Mutations in an antibody Fv directed at a Mytilus VWFC domain-containing protein

An aspartate, set in a loop two positions after a lysine, was the distinctive acidic residue of an otherwise rather basic site on the target, a VWFC domain-containing protein from Mytilus. The sequence used may represent only one domain of that protein.

Target sequence: MIATVILPLNPPLSLDCVYKGRVITNGTDYVSTGDCIKCRCSKGVMNCCSIGIRITSKPDDCKVVPDGPCSQKAVLIADETKPCPGGIGAVGR

Starting Fv: VH: EVQLQQSGAELVRPGALVKLSCKASGFTITSRFMHWVKQRPEQGLEWIGRILPSIGLIIYDPKFQGKASITADTSSNTAYLQLSSLTSEDTAVYYCARRGGPPGPLGLGYWGQGTSVTVSS VL: DIQMTQSPASLSVSVGETVTITCRASENINYDLAWYQQKQGKSPQLLVYAADLLADGVPSRFSGSGSGTQYSLKINSLQSEDFGNYYCQHYDDDTPWTFGGGTKLEIK

The two are predicted to dock like this:
Amino acid sequence: MIATVILPLNPPLSLDCVYKGRVITNGTDYVSTGDCIKCRCSKGVMNCCSIGIRITSKPDDCKVVPDGPCSQKAVLIADETKPCPGGIGAVGR
Amino acid sequence: EVQLQQSGAELVRPGALVKLSCKASGFTITSRFMHWVKQRPEQGLEWIGRILPSIGLIIYDPKFQGKASITADTSSNTAYLQLSSLTSEDTAVYYCARRGGPPGPLGLGYWGQGTSVTVSS
Amino acid sequence: DIQMTQSPASLSVSVGETVTITCRASENINYDLAWYQQKQGKSPQLLVYAADLLADGVPSRFSGSGSGTQYSLKINSLQSEDFGNYYCQHYDDDTPWTFGGGTKLEIK
């Protein structure tokens, strides 16, 4: 005796992602400069990594300045239009 | 091998002036910020200011404007802290310090042994 | 100017315990934070810079963390030599540097 049960097939939930109230389309990237992350939405799952660099060492005659919203760079204190010539350490955010 | 040797303890009267020294060895101070830090018991650490001798850049915490004068003599490889119009509030240990690295720390990695200043009466 | 609020002011714990000391900045300081240890009668020693990087020679039981305005120093498996005072500090290339008020770590 084969029991035949026809269950209504719920429509699939969206495979898009939600991040802080935003809808991110399945298969697309999302970048937040506020949180400094880049994410990819895959089938409802957000996979994120940090973007940008921060300076962790430099000579004293150099200073750190912003390089966009998520990164830093080093320039000469005496002339901020010139890059720091060397001795810079940096890591990802 | 990097060392910061500070001058000896000072016992001074209110209203006087004192000049503390910090002689560096193992590096030249010309292209290095030399920092000064005050420590009173119960008050913790207070950053006073710093000097970069190569370009004559001096930065003070506003609380020490008019109280502290930071100078350096590159020929003797020595930084100085002068304190004027001394009061009991100036009784403290004063440290000179240098940033660690390069490569490495952006915090103060090298410290002098401290100079005790006592303002009595 | 940046204000650094450090807590707790004092802490009494036993060897082997894990402790966390916190530091809150009055505005975003973007990882520009150091931690120092100072033992009685000694100069401060740098533990952590750039919020989460250990200075050379610092045991791995120390770790820094945080971002924005909230930062922490964690000491796992506290050793007898870890008792003393701890200070956080905001550093900056253009503005005055600021220490937190300190935390006295005492043996229970």
């Amino acid at each position: 005796m084969i029991a035949t049960v026809i269950l209504p097939l719920n429509p699939p939930l969206s495979l898009d992602c939600v991040y802080k109230g935003r809808v991110i389309t399945n298969g697309t990237d999302y970048v937040s400069t506020g949180d400094c992350i880049k994410c990819r939405c895959s089938k409802g799952v957000m996979n994120c990594c940090s973007i940008g660099i921060r300076i962790t060492s430099k000579p004293d005659d150099c200073k750190v300045v912003p390089d966009g919203p998520c990164s830093q760079k080093a320039v000469l204190i005496a002339d901020e239009t010139k890059p720091c010539p060397g001795g810079i350490g940096a890591v990802g955010r | 091998e990097v060392q910061l040797q500070q001058s000896g303890a000072e016992l001074v009267r209110p209203g006087a002036l004192v000049k503390l020294s910090c002689k560096a060895s193992g590096f030249t101070i010309t292209s290095r910020f030399m920092h000064w830090v005050k420590q009173r018991p119960e008050q913790g650490l207070e950053w006073i200011g710093r000097i970069l001798p190569s370009i004559g850049l001096i930065i003070y915490d506003p609380k020490f404007q008019g109280k502290a004068s930071i100078t350096a003599d590159t020929s003797s490889n020595t930084a100085y802290l002068q304190l004027s119009s001394l009061t009991s509030e100036d009784t403290a240990v004063y440290y000179c310090a240098r940033r660690g690295g390069p490569p490495g720390p952006l915090g103060l990695g090298y410290w002098g042994q401290g100079t005790s200043v006592t303002v009595s009466s | 100017d940046i204000q650094m609020t450090q807590s707790p002011a004092s802490l009494s714990v036993s060897v082997g315990e894990t402790v966390t000391i916190t530091c809150r900045a009055s505005e975003n300081i973007n990882y520009d934070l150091a931690w120092y240890q100072q033992k009685q009668g000694k100069s401060p020693q740098l533990l952590v810079y750039a919020a989460d990087l250990l200075a050379d020679g610092v045991p791995s039981r120390f770790s820094g963390s945080g971002s924005g305005t909230q930062y922490s120093l964690k000491i796992n498996s506290l050793q007898s030599e870890d008792f003393g005072n701890y200070y956080c500090q905001h550093y900056d290339d253009d503005t005055p540097w600021t220490f937190g008020g300190g935390t006295k770590l005492e043996i229970k």

All structures were modelled, and every gain, loss or neutral effect described here is a computational estimate, not a measurement. Antibody residues carry the prefix H: or L: and are numbered sequentially along each chain, while target residues have no prefix.

In the starting model, that aspartate, D60, formed salt bridges with H:R32 and H:R99, and H:F33 lay against it. H:L106, L:Y49 and L:L53 gathered around T56 on the preceding strand. The light chain met the basic residues, pairing L:D52 with R54, L:D93 with K58 and L:D94 with K63. Each candidate was made from, and compared with, the best design so far, termed the reference.

(1) H:L106M was predicted to be beneficial. In CDR-H3, the leucine had rested against T56, S57 and K58, and methionine touched the same residues, so no new partner accounted for the gain. Its unbranched, flexible side chain may have followed the surface of this strand and loop more closely. The candidate became the reference.

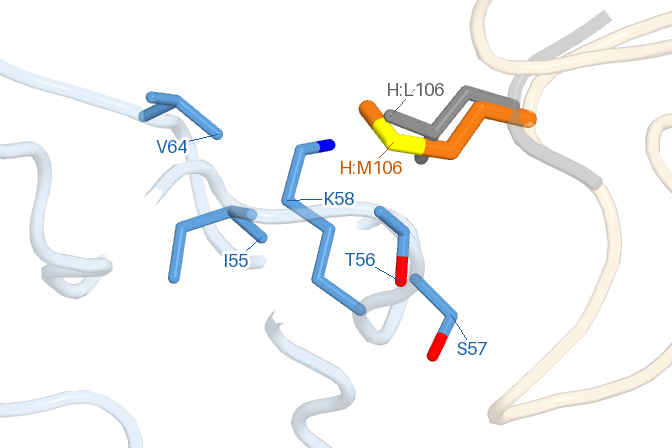
H:L106M beside I55, T56, S57, K58 and V64, with the old side chain in gray, the new one in orange and target residues in blue. Throughout, dashed lines are the polar contacts of just the one model drawn; the text follows the consensus of the predictions, so the two can differ.

(2) For L:D93H, the predicted effect was deleterious. This CDR-L3 aspartate had formed a salt bridge with K58, lain against K63 and hydrogen-bonded to the backbone of V64. Histidine gave up these interactions and merely leaned on V64. A bulkier, mostly uncharged ring was probably a poor substitute for a carboxylate near two lysines, and the aspartate was retained.

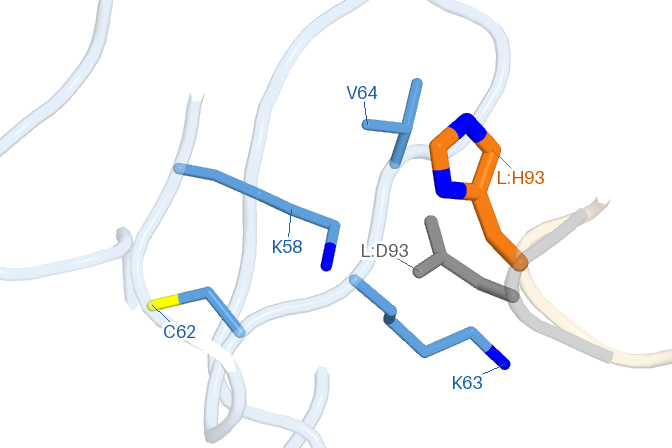
L:D93H, shown with K58, C62, K63 and V64.

(3) H:L52V was predicted to be strongly deleterious. The CDR-H2 leucine had only grazed D60, D61 and I77, yet with valine the Fv could not be placed on the target with confidence. Such light contacts did not explain so large an effect, although a shorter, β-branched residue might have disturbed the packing of the loop. The reference was unchanged.

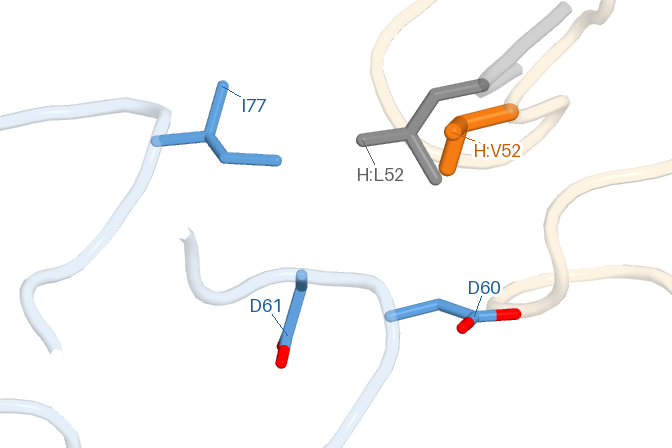
Position of H:L52V relative to D60, D61 and I77.

(4) A strongly deleterious effect was predicted for L:Y31P, and the mutation was rejected. The tyrosine in CDR-L1 had lain against R54 and R93, where an aromatic face suits the long, flat-ended arginine side chains. The proline candidate yielded no reliable complex. Proline removed that face and may also have constrained the loop backbone.

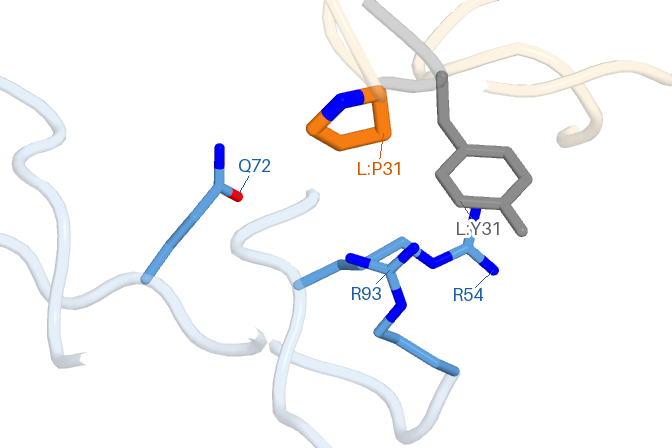
L:Y31P with R54, Q72 and R93 of the target.

(5) L:D94I was computed to be deleterious. The CDR-L3 aspartate had formed a salt bridge with K63, whereas isoleucine made no persistent contact with the target. A hydrocarbon side chain cannot balance the charge of a lysine, and here it apparently found no nonpolar surface in compensation. The reference kept L:D94.

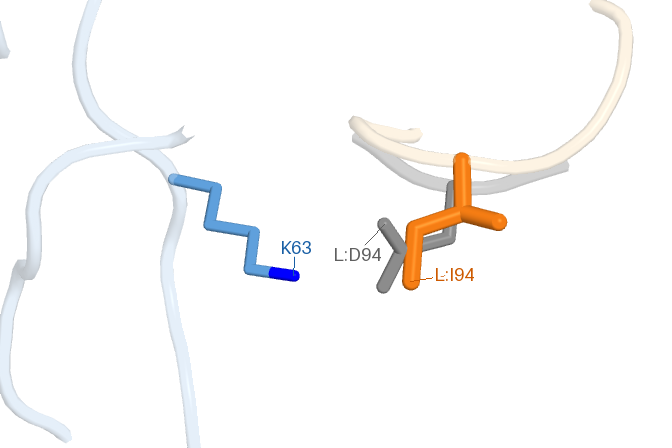
L:D94I next to K63.

(6) The prediction for L:Y31N was strongly deleterious. With the tyrosine that had lain against R54 and R93 removed, there was again no credible binding geometry. Asparagine is polar and lacks the backbone restrictions of proline, so the two results together pointed to the loss of the large aromatic side chain as the likely common cause. Tyrosine stayed in place.

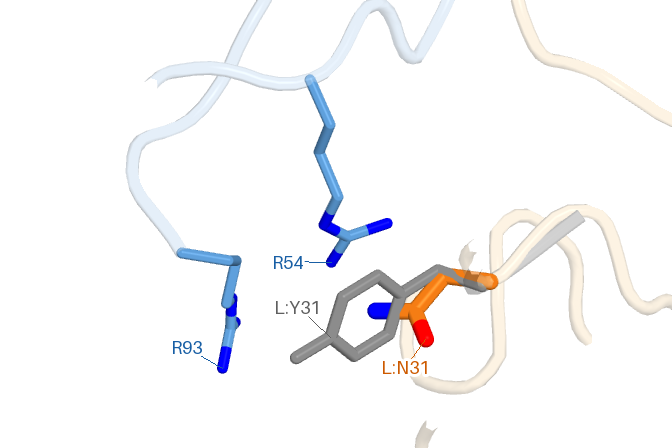
L:Y31N, laid onto the pose of the reference, with R54 and R93.

(7) H:F33Y was predicted to be neutral and was not carried forward. In CDR-H1, phenylalanine had touched D60 and I77 while its backbone hydrogen-bonded to D60. Tyrosine preserved both interactions with D60 but no longer rested on I77, and its hydroxyl found no target partner. The I77 contact thus appeared to contribute little.

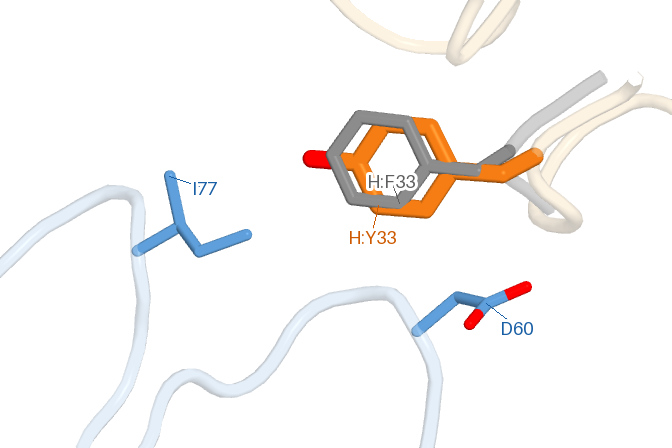
H:F33Y near D60 and I77.

(8) Relative to the methionine-bearing reference, H:M106Y was predicted to be deleterious. Tyrosine still lay against T56 and K58 but lost the contact with S57 that both leucine and methionine had made. A broad, rigid ring presumably conformed less well to this stretch than a pliable chain did. Methionine was retained.

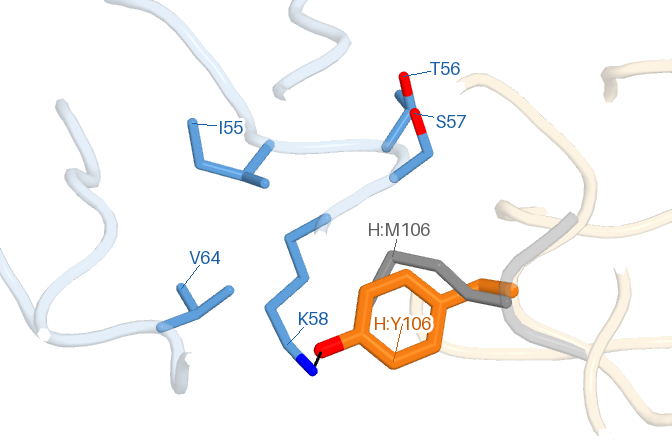
H:M106Y alongside I55, T56, S57, K58 and V64.

(9) H:R32G was neutral in the prediction. The CDR-H1 arginine had lain against D60 and formed a salt bridge with it, whereas glycine scarcely reached it. Elsewhere, H:P102 gained a contact with P59, and H:F33 lost its contact with I77. The salt bridge seemed dispensable, perhaps because H:R99 also paired with D60 in the reference. With no gain, the mutation was set aside.

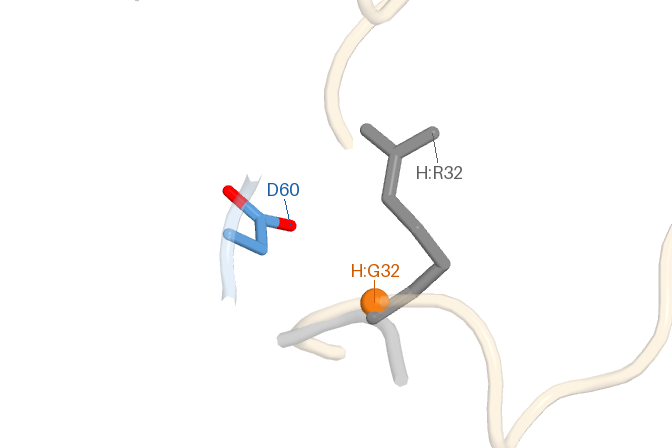
H:R32G and the target residue D60.

(10) A neutral effect was predicted for H:F33H. Histidine kept the backbone hydrogen bond to D60 and the packing against it, added a hydrogen bond to the backbone of D60, and lost the contact with I77. The extra polar bond brought no net advantage, possibly because it only replaced bonds to water. Phenylalanine remained in the reference.

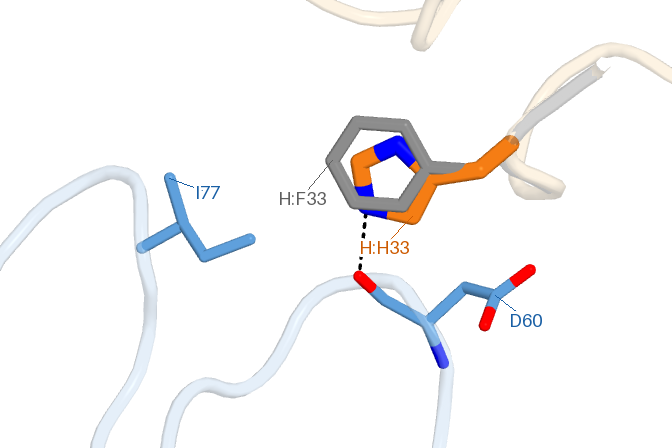
H:F33H, drawn with D60 and I77.

(11) H:R99F was predicted to be strongly deleterious and was discarded. This CDR-H3 arginine had formed a salt bridge with D60 and a hydrogen bond to the backbone of K58, despite lying near the like charge of that lysine. No dependable complex was obtained with phenylalanine, which offered bulk but neither the charge nor the hydrogen-bond donors that the target loop seemed to call for.

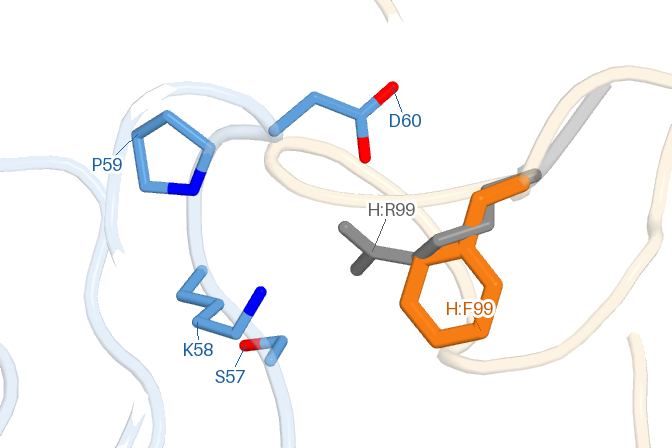
H:R99F, superposed on the reference pose, with S57, K58, P59 and D60.

(12) For H:R99E, the computed effect was strongly deleterious, and the Fv had no well-defined placement on the target. In principle, glutamate could have turned the repulsion from K58 into an attraction. However, it would have brought a negative charge close to D60 and could not donate a hydrogen bond to the K58 backbone. Those interactions seemed to matter more, and the arginine was kept.

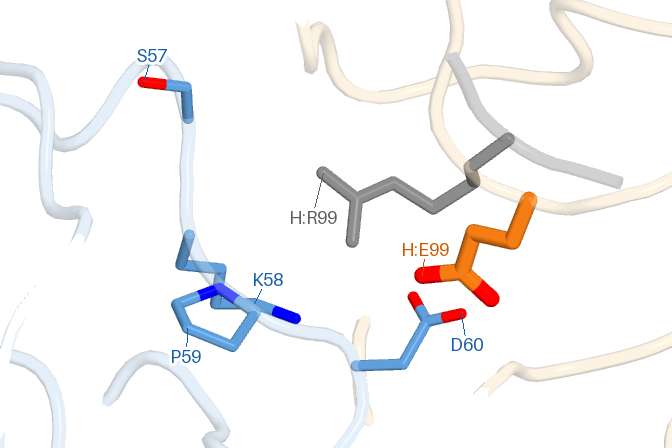
H:R99E, superposed on the reference pose, with the segment from S57 to D60.

(13) H:F33V was predicted to be beneficial. Valine maintained the backbone hydrogen bond to D60 and still lay against it, but did not reach I77. Tyrosine and histidine had also lost I77 without any gain, so the contacts alone did not explain the improvement. A small, β-branched side chain may have been easier to accommodate beside D60 than any of the three rings. This candidate, H:F33V+H:L106M, became the reference.

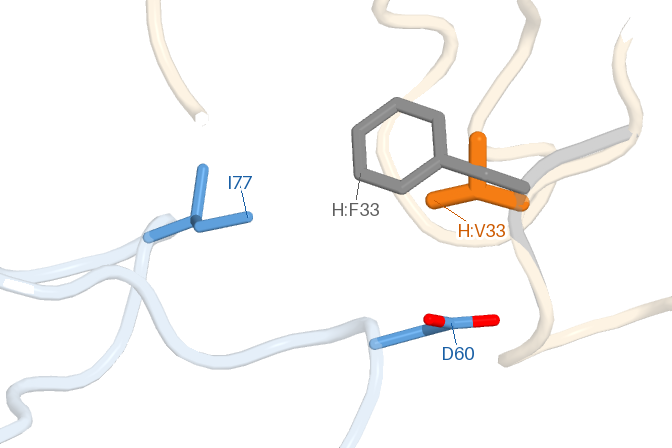
H:F33V beside D60 and I77.

(14) The predicted effect of H:G56D was neutral. Neither the glycine nor the aspartate at this CDR-H2 position made a lasting contact with the target. Although the site was rich in basic residues, the added negative charge was probably too distant to benefit from them. The mutation was not adopted.

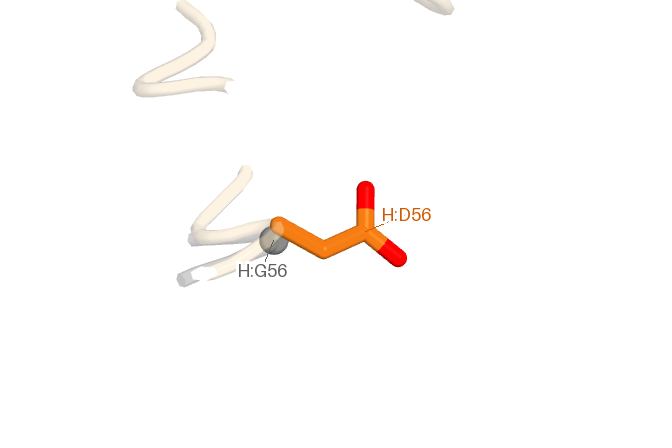
H:G56D, with no target residue close enough to be drawn.

(15) H:R99A was computed to be strongly deleterious. In the model of the current reference, the arginine's only notable relation to the target was its proximity to the like-charged K58, yet alanine left no trustworthy complex. That contact did not explain the loss. Since aromatic, acidic and small replacements had all fared similarly, the arginine may have shaped CDR-H3 as well as complementing D60. It was retained.

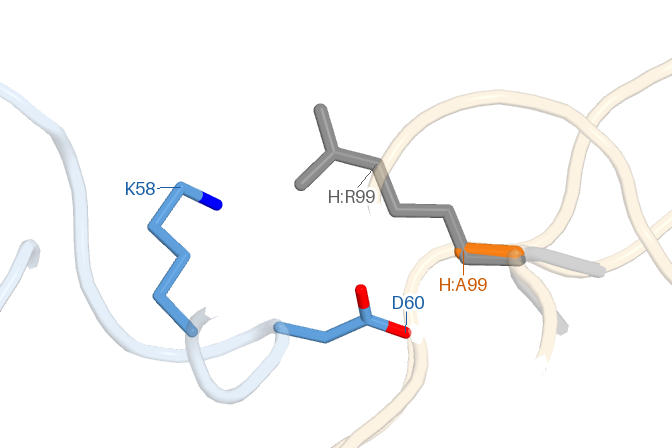
H:R99A, laid onto the reference pose, with K58 and D60.

(16) L:L53M was predicted to be neutral. Methionine rested on T56 just as the CDR-L2 leucine had. New contacts appeared in the heavy chain, where H:R99 lay against K58 and H:P103 against K58 and P59, but they brought no overall gain. Aliphatic side chains of similar size seemed interchangeable here, and the reference kept leucine.

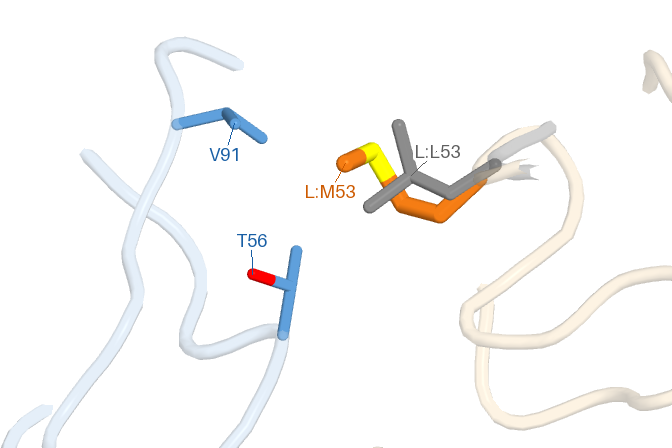
L:L53M with T56 and V91.

(17) A beneficial effect was predicted for H:P105I. The CDR-H3 proline had made no stable target contact, and isoleucine only brushed T56 and S57. The clearer changes involved its neighbours: H:G104 formed a backbone-to-backbone hydrogen bond with K58, and H:M106 extended its packing to I55. Removing the proline ring may have freed the loop to settle along the target. The mutation was carried into the reference.

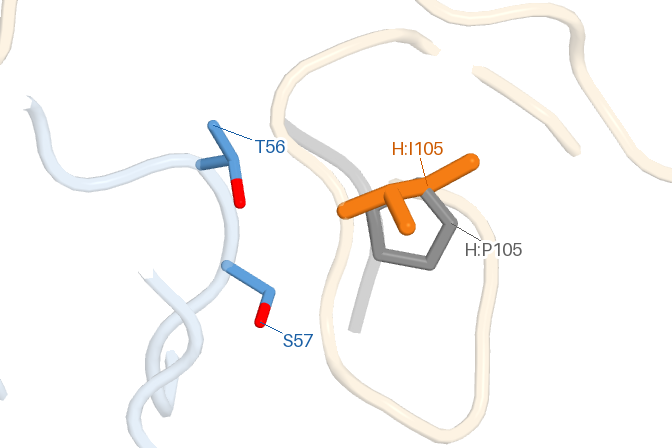
H:P105I near T56 and S57.

(18) L:L53W was deleterious in the prediction. Tryptophan kept the contact with T56 and also reached V91, while L:D32 gained a hydrogen bond to Q72. However, L:N30 lost its hydrogen bond to R93, L:A50 came away from T56, and H:L52 came away from D61. Unlike methionine, the large indole may have shifted the whole Fv on the site. The mutation was rejected.

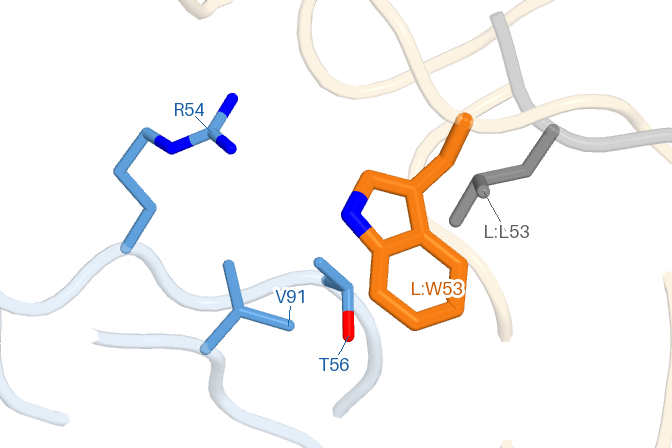
L:L53W among R54, T56 and V91.

The best design overall was candidate 17, H:F33V+H:P105I+H:L106M. It was predicted to be much better than the starting Fv, although its modelled interface was only moderately confident.

Final Fv: VH: EVQLQQSGAELVRPGALVKLSCKASGFTITSRVMHWVKQRPEQGLEWIGRILPSIGLIIYDPKFQGKASITADTSSNTAYLQLSSLTSEDTAVYYCARRGGPPGIMGLGYWGQGTSVTVSS VL: DIQMTQSPASLSVSVGETVTITCRASENINYDLAWYQQKQGKSPQLLVYAADLLADGVPSRFSGSGSGTQYSLKINSLQSEDFGNYYCQHYDDDTPWTFGGGTKLEIK

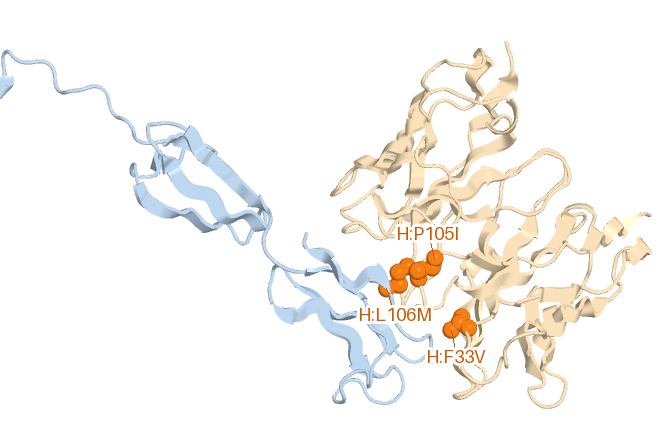
The final complex, with the target in pale blue, the Fv in pale orange and the side chains that differ from the start as orange spheres.

The predictions favored a binder that complemented the charges of this site while fitting closely along I55 to K58. The loop bearing D60 called for arginine at H:99, which in the final model paired with D60 and bonded to the K58 backbone, and was best served by a compact valine at H:33. The strand suited a flexible methionine at H:106, preceded by isoleucine rather than proline. On the light chain, the predictions favored carboxylates at L:93 and L:94 for K58 and K63, tyrosine at L:31 against R54, and a medium-sized aliphatic residue at L:53 on T56. L:N30, L:Y49, L:A50 and L:D52 also engaged the target but were not varied.

The changes to avoid, according to the predictions, were replacing H:R99 or L:Y31, shortening H:L52 to valine, removing either of those two CDR-L3 carboxylates, and placing a large ring at H:106 or L:53. Neither the salt bridge from H:R32 nor an added charge at H:56 was expected to make much difference to binding.